Engineer: The target is the DNA-directed RNA polymerase sigma-70 factor from Actinomycetes, possibly just one domain of it.

Target sequence: MASDRRSTGPAGDAAFEECYAAHFHSLTLQLNAYVGNLAEAQDMVQEAFCRALARWDSIAVYADPPAWVRRVAWNLATSGWRRRRTALNFLLRQREEHVAEPNPDRVALTRALATLPATQRRACVLFYIAQLTISEIAEQEGVAEGTVKSWLHRGRTTLAAQLAEARKEPENV

Starting minibinder: MSRRERFREMAEALPAVTAAAVLIMETEDEELAERLFSFAEEAAEEFPEYGEQIERLIERLRRAR

Structure prediction before any mutation:
Amino acid sequence: MASDRRSTGPAGDAAFEECYAAHFHSLTLQLNAYVGNLAEAQDMVQEAFCRALARWDSIAVYADPPAWVRRVAWNLATSGWRRRRTALNFLLRQREEHVAEPNPDRVALTRALATLPATQRRACVLFYIAQLTISEIAEQEGVAEGTVKSWLHRGRTTLAAQLAEARKEPENV
Amino acid sequence: MSRRERFREMAEALPAVTAAAVLIMETEDEELAERLFSFAEEAAEEFPEYGEQIERLIERLRRAR
Repeated sequence: MASDRRSTGPAGDAAFEECYAAHFHSLTLQLNAYVGNLAEAQDMVQEAFCRALARWDSIAVYADPPAWVRRVAWNLATSGWRRRRTALNFLLRQREEHVAEPNPDRVALTRALATLPATQRRACVLFYIAQLTISEIAEQEGVAEGTVKSWLHRGRTTLAAQLAEARKEPENV
Repeated sequence: MSRRERFREMAEALPAVTAAAVLIMETEDEELAERLFSFAEEAAEEFPEYGEQIERLIERLRRAR
């Protein structure tokens, strides 16, 4: 092994690679449900793991590494990080051009989620897809549990109203 | 079908599964709820690499409802 790895060592490298293999795709799917763009979600998760590698000795001892990476990835998604990536915007346009004809119900549901305000949409993805508790979401978001409950309640109400309207309007001549 | 293409298809389905889960918890219309459960179950069957995660969500929603 003539590798020049120093900050984590061979045991730390194996643990990092195991964490990456176990969580990269799942976290990408979660972020994609929020941002609506797979290439952006992949880039954000990749960046989060790069930052985790730089700090691996600390994270592996003091933190839950998947939770730490999730927290960083979600911060990237909410902080406008993606707007500083011109190449990513180009990739977004090409992906959109290759989208096949999706199932109509899938389109309506996806559109309804995308129209939720950002905090409500984020809370819904974290609660239902990432399956975090209210307490875990509150801790990650830096808000009170009551705030998270309010986001989920409003997200549910808004989405139900939007979908009820979408499914009724063609019939009310 | 390549693994990348299957991953992309799952990624495109997951926002809709999220919306279905939210609506299941809000609606009092049992017929609508069952159609939304069927939608999520079909997604779990279509994408078995991630279906276990969706099945856990479905079970949680059935208990909470």

Analyst: The structures and effects discussed here are computed by a prediction model, not measured, and real binding may differ.

Engineer: What does L61M do, in the binder's third helix?

Analyst: It is predicted to weaken binding. Leu61 rests against the target's Tyr128, while methionine keeps no steady contact there. The branched leucine probably sits on the ring better than a flexible chain does. Elsewhere, the salt bridge to target Arg106 passes from binder Glu46 to Glu12. The starting design remains the baseline.

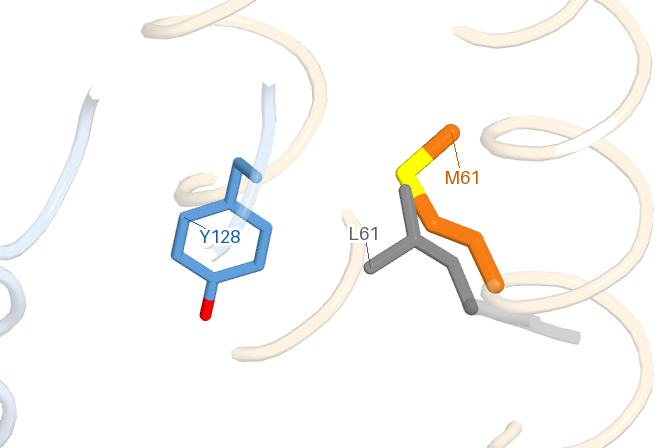
L61M beside target Tyr128, with the old side chain in gray, the new one in orange and target residues in blue. Each close-up shows one of several predicted models, with close polar atoms joined by dashes; the text counts only contacts that most of the models share.

Engineer: And L23D, in the first helix?

Analyst: A large predicted loss, so the swap is dropped. Leu23 lies against the target's Ala160 and Leu163, and with aspartate the model cannot place the binder reliably. A short, charged side chain would probably pay to shed its water while covering little of that nonpolar surface.

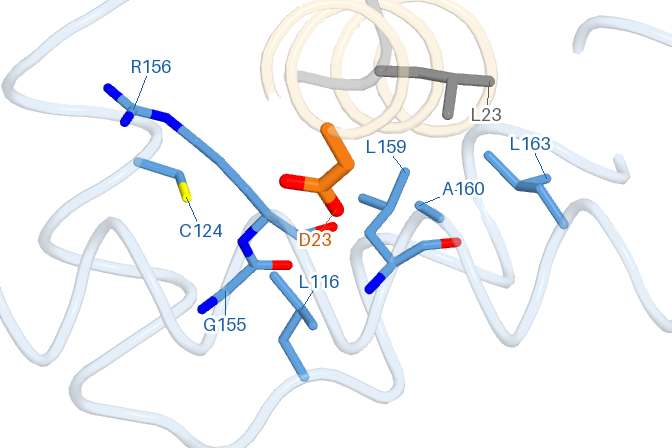
L23D laid onto the earlier pose, near target Leu159, Ala160 and Leu163.

Engineer: What about V22E, next door?

Analyst: That is predicted to destabilize the complex severely, and the baseline stays. Val22 nestles among the target's Cys124, Tyr128, Arg156 and Leu159, whereas the glutamate mutant has no dependable binding mode. Although the arginine offers an opposite charge, the site seems too enclosed and oily for a carboxylate.

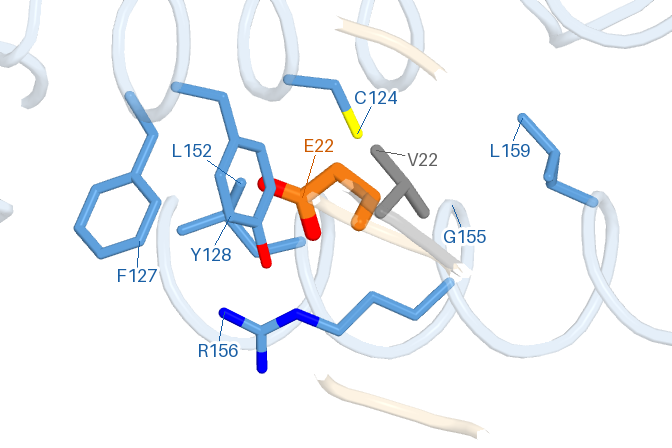
V22E laid onto the earlier pose, among target Cys124, Tyr128, Arg156 and Leu159.

Engineer: How does A20K fare?

Analyst: Binding is predicted to weaken sharply, so alanine stays. Ala20 only grazes the target's Leu109, yet lysine leaves the binder's placement uncertain. So light a contact does not explain the result, though there may be little room for a long, charged chain.

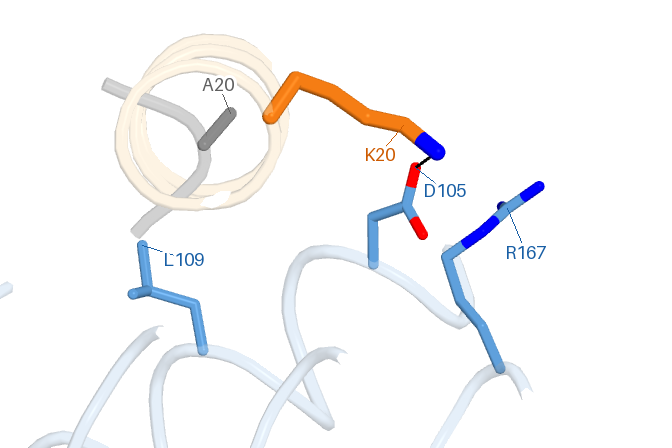
A20K with target Asp105, Leu109 and Arg167.

Engineer: What happens with E26Y, further along that helix?

Analyst: The mutant is a predicted loss and is set aside. Tyrosine touches the same target residues as Glu26, Arg156 and Ala160, so the ring finds no new partner. It also removes a negative charge beside the arginine, which may matter, and binder Glu46 loses its salt bridge to target Arg106.

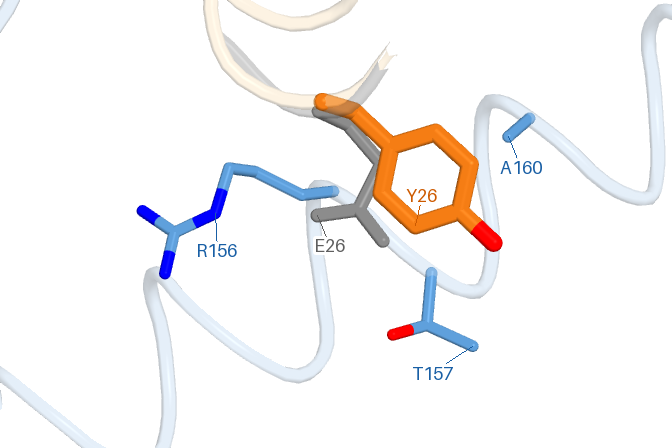
E26Y near target Arg156, Thr157 and Ala160.

Engineer: What does A13E do?

Analyst: It is predicted to weaken binding, and the baseline is unchanged. Ala13 hardly reaches the target's Arg106, while glutamate lies against it and forms a salt bridge. Binder Glu26 also pairs with target Arg156. However, the binder gives up Glu46's bridge to Arg106, Glu26's contact with Ala160 and Gln53's backbone hydrogen bond to Gln131. The new pairs apparently fail to repay the ones lost.

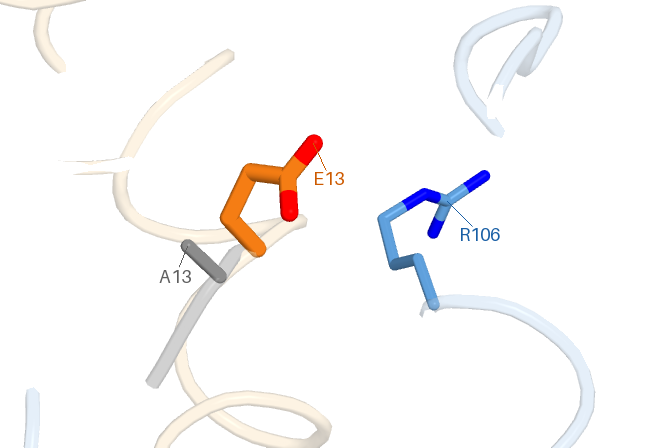
A13E beside target Arg106.

Engineer: And A11H?

Analyst: The predicted loss is large, so it is not kept. Ala11 sits against the target's Leu38, with a backbone hydrogen bond to Asn32. With histidine, no reliable arrangement of the complex emerges. A rigid ring may be hard to fit where the helix approaches the target so closely.

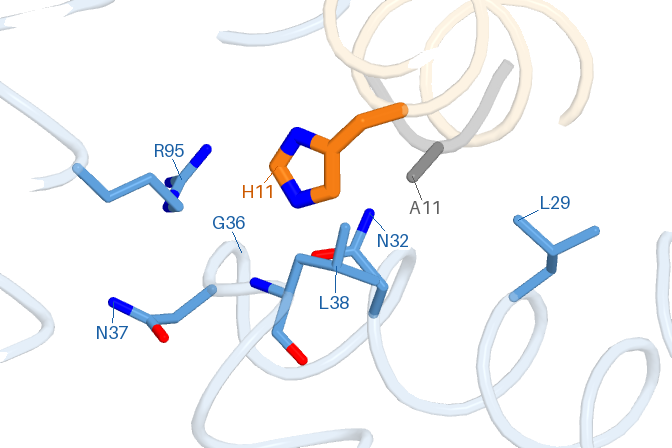
A11H laid onto the earlier pose, near target Leu29, Asn32 and Leu38.

Engineer: Back at position 61, what about L61K?

Analyst: This swap is predicted to destabilize the complex greatly, and leucine stays. In place of Leu61's contact with target Tyr128, the whole docking becomes uncertain. Together with the methionine mutant, this suggests the position favors a branched hydrophobic side chain and takes a positive charge especially poorly.

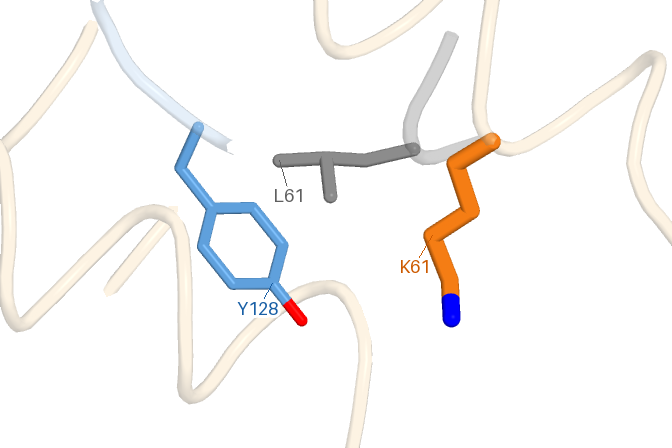
L61K beside target Tyr128.

Engineer: What comes of A19G, in the middle of the first helix?

Analyst: A predicted loss, leaving the baseline as it is. Ala19's methyl group fits against the target's Leu109 and Leu159, which glycine only brushes. Removing it probably leaves a gap, and glycine also tends to loosen a helix.

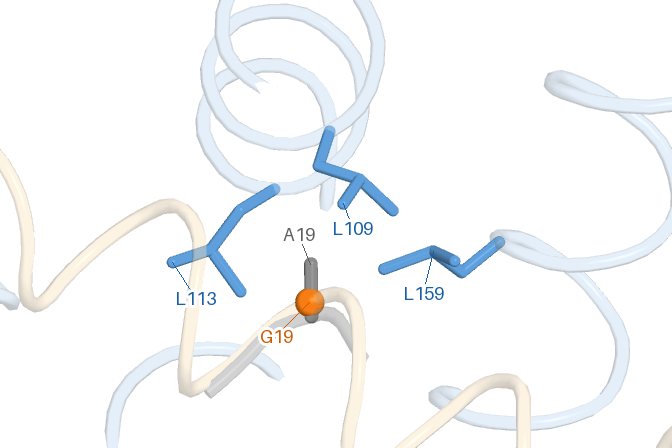
A19G among target Leu109, Leu113 and Leu159.

Engineer: How does F39L fare, in the second helix?

Analyst: It is predicted to strengthen binding and becomes the new baseline. Phe39 contacts the target's Arg106 and Leu109; leucine keeps both and adds Asp105, although binder Glu26 slips off target Ala160. The smaller side chain may settle against this target helix more comfortably than the flat ring.

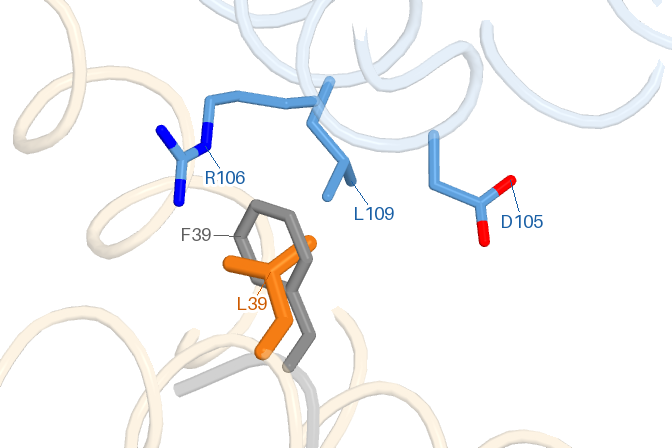
F39L against target Asp105, Arg106 and Leu109.

Engineer: With Leu39 in place, what does A16G do?

Analyst: The complex is predicted to be much less stable, so alanine is retained. Ala16 meets the target's Arg106 and Leu109, and the glycine mutant cannot be docked with confidence. As at position 19, the likely costs are a missing methyl group and a floppier helix.

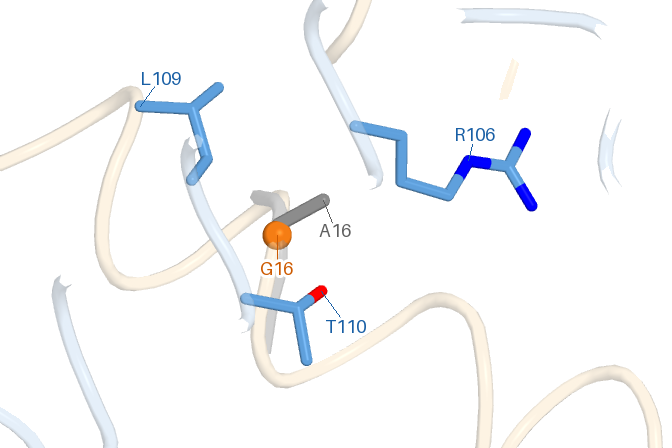
A16G near target Arg106, Leu109 and Thr110.

Engineer: And P15T, just before it?

Analyst: That is a predicted gain, and it is carried forward. Threonine touches the target's Ala33 and Thr110, just as proline does. The binder actually loses contacts elsewhere: Met10 with Leu29, Ala19 with Leu159, and Ala11's backbone hydrogen bond to Asn32. The contacts therefore don't explain the gain. Possibly the helix benefits from the backbone NH that proline lacks.

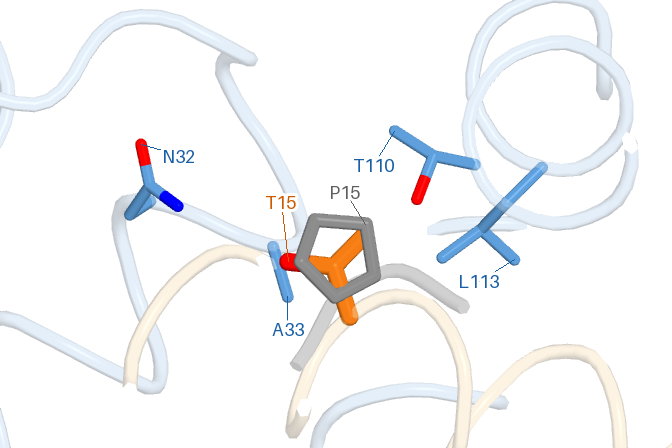
P15T among target Asn32, Ala33, Thr110 and Leu113.

Engineer: What about E9R and Q53E together, in the first and third helices?

Analyst: The pair is predicted to stabilize the complex, and both join the baseline. Glu9 has no steady target contact, and arginine only skims the target's Ala100. Glu53 keeps Gln53's backbone hydrogen bond to target Gln131 but loses the bond to Ile129's backbone. Binder Met10 and Glu26 regain target Leu29 and Ala160, respectively, while Leu23 leaves Leu159. These trades give no clear explanation, and neither swap can be credited alone.

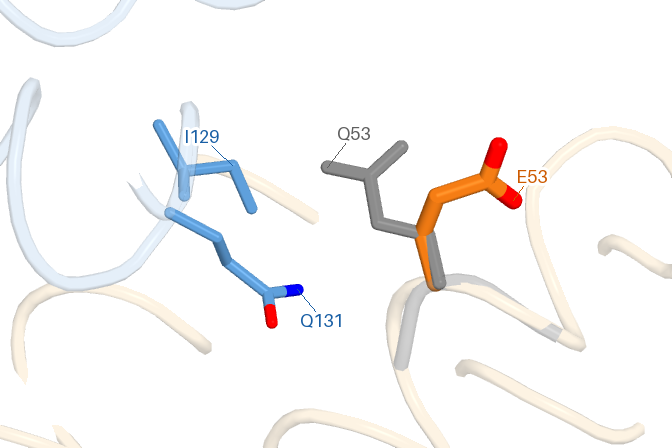
Q53E near target Ile129 and Gln131.

Engineer: How do M10I and T18I fare together, both in the first helix?

Analyst: They bring a large predicted loss, and both are dropped. Ile10 touches the target's Leu29 as methionine does. Ile18 keeps Thr18's contact with target Leu113 but exchanges Val125 for Ile129. Binder Leu23 regains Leu159, but Glu26 leaves Ala160, Tyr50 leaves Ser26, and Glu53 loses its bond to Gln131. The new shapes may disturb how the binder sits, though the effect cannot be pinned on either swap.

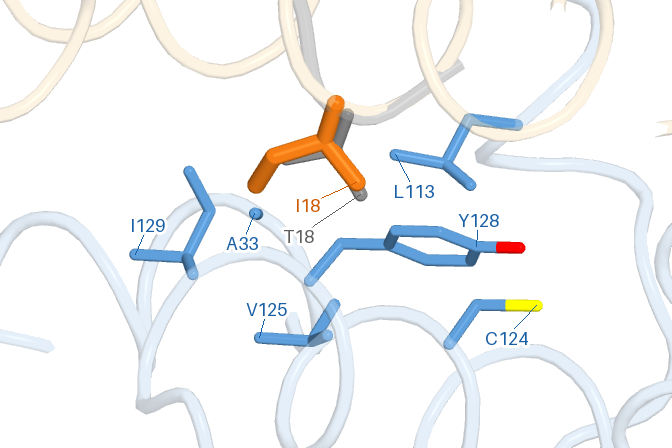
T18I among target Leu113, Val125, Tyr128 and Ile129.

Engineer: Returning to position 11, what does A11S do?

Analyst: Binding is predicted to strengthen, making this the baseline. At this stage Ala11 simply rests on the target's Leu38. Serine keeps that contact, restores the backbone hydrogen bond to Asn32, and adds bonds to Asn32 and the backbone of Leu38. Its hydroxyl seems well suited to these polar groups. The binder also shifts: Phe7 moves from target His25, Thr28 and Leu29 to Ala39 and Gln42, and Met10 reaches Leu38. That repositioning may contribute too.

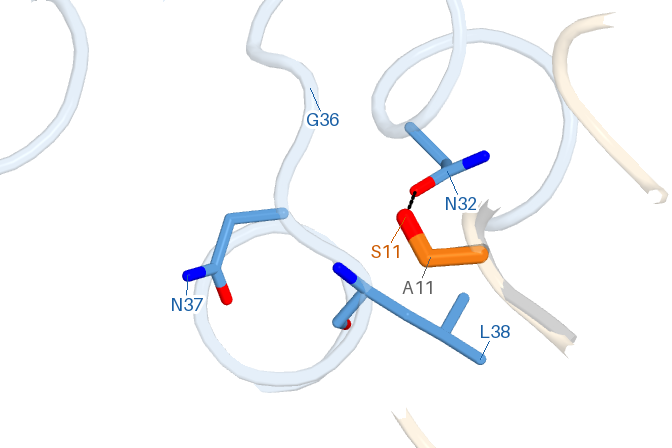
A11S near target Asn32, Gly36, Asn37 and Leu38, with the old binder laid onto the new pose.

Engineer: And V22L?

Analyst: It is predicted to destabilize the complex, so valine stays. Val22 now contacts the target's Tyr128, Arg156 and Leu159. Leucine adds Cys124 and Ile129 but loses Arg156. Binder Leu32 and Leu39 pick up target Leu163 and Leu109, respectively, while Glu12 packs less against Thr110. Considering the glutamate mutant too, this site appears to want a side chain that is both nonpolar and compact.

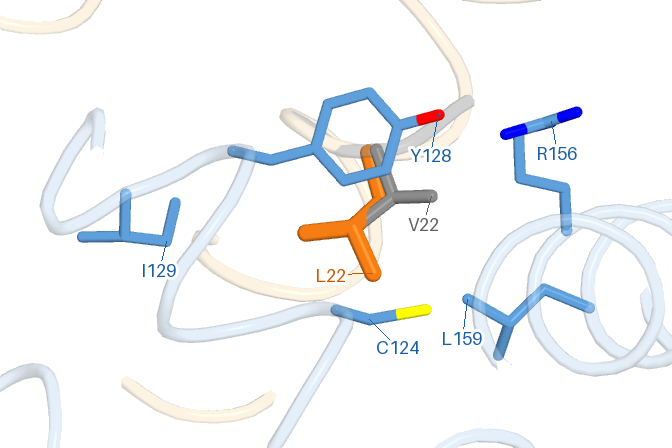
V22L among target Cys124, Tyr128, Ile129, Arg156 and Leu159.

Engineer: What about E12Q in the first helix, with F47K in the loop after the second?

Analyst: The combination is a predicted loss and is not adopted. Gln12 retains Glu12's packing and backbone hydrogen bond with target Thr110, and adds a bond to Glu97. Phe47 only grazes target Arg106, lysine has no steady contact, and binder Ala13 loses Arg106 too. Making the binder more positive near that arginine may be unfavorable, but the two swaps cannot be separated.

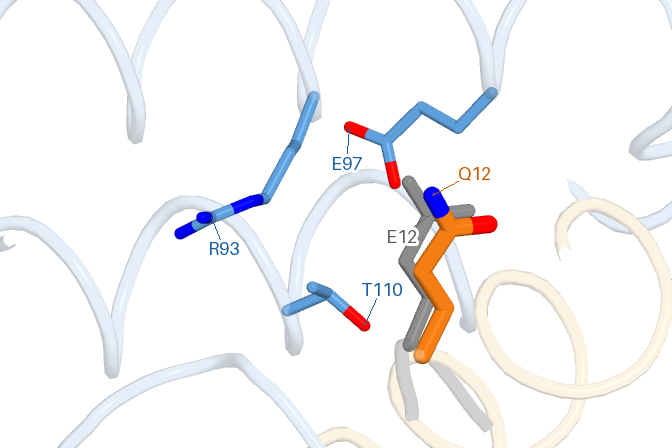
E12Q near target Arg93, Glu97 and Thr110.

Engineer: What do S11Q and A21V do together?

Analyst: Predicted binding is essentially unchanged, so the baseline stays. Gln11 keeps the backbone-mediated bonds to target Asn32 and Leu38 and adds contact with Asn37, but loses serine's other bond to Asn32. Val21 presses on target Ile129, which alanine only brushes. Binder Glu49 gains a backbone hydrogen bond to His25, while Ala19, Tyr50 and Leu57 lose Leu113, Leu38 and Ile129, respectively. These changes may cancel out. At least alongside Val21, position 11 accepts a longer, flexible polar chain.

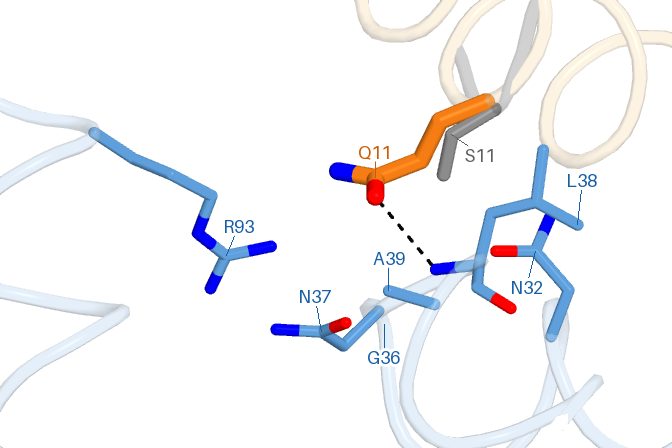
S11Q near target Asn32, Asn37 and Leu38.

Engineer: Which design comes out best overall?

Analyst: The one carrying F39L, P15T, E9R, Q53E and A11S. It is a large predicted gain over the start, with a confidently modelled interface.

Its sequence is: MSRRERFRRMSEALTAVTAAAVLIMETEDEELAERLFSLAEEAAEEFPEYGEEIERLIERLRRAR

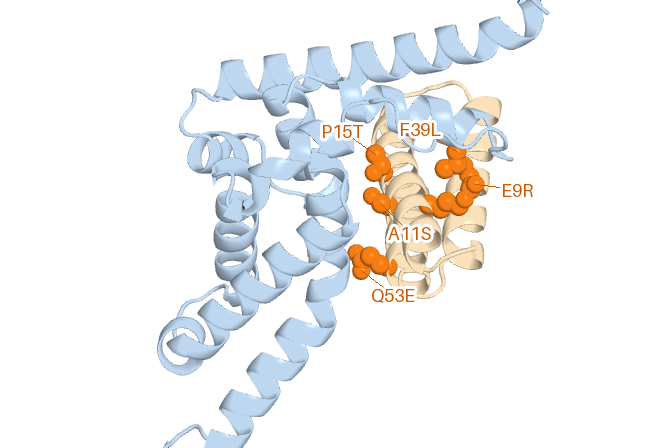
The final complex, with the target in pale blue, the binder in pale orange and the side chains that differ from the start as orange spheres.

Engineer: So what does this target want from a binder?

Analyst: The predictions favor a closely fitted first helix. At one end, binder Phe7, Met10 and Leu14 gather around the target's Leu38. Beside them, small polar residues suit positions 11 and 15, where serine and threonine both hydrogen-bond to target Asn32 in the final model. Alanines at 16 and 19 meet the target helix bearing Arg106, Leu109 and Leu113, as does Thr18. Further along, compact Val22 and hydrophobic Leu23 cover the patch from target Tyr128 to Leu159 and Leu163.

Around that core, the models favor leucine over phenylalanine at binder position 39, and retain Glu26 and Glu46, which pair with target Arg156 and Arg106. In the binder's third helix, Glu53 bonds to target Ser26, while Leu57 and Arg60 hold the region around Ile129. Leucine is preferred at 61, although it has no steady target contact in the final model.

The predictions argue against acids at binder positions 22 and 23, lysine at 20 or 61, glycine at 16 or 19, rings at 11 or 26, and extra bulk at 22. They favor an added contact only when the rest of the interface still fits, since even a new salt bridge can displace an existing one.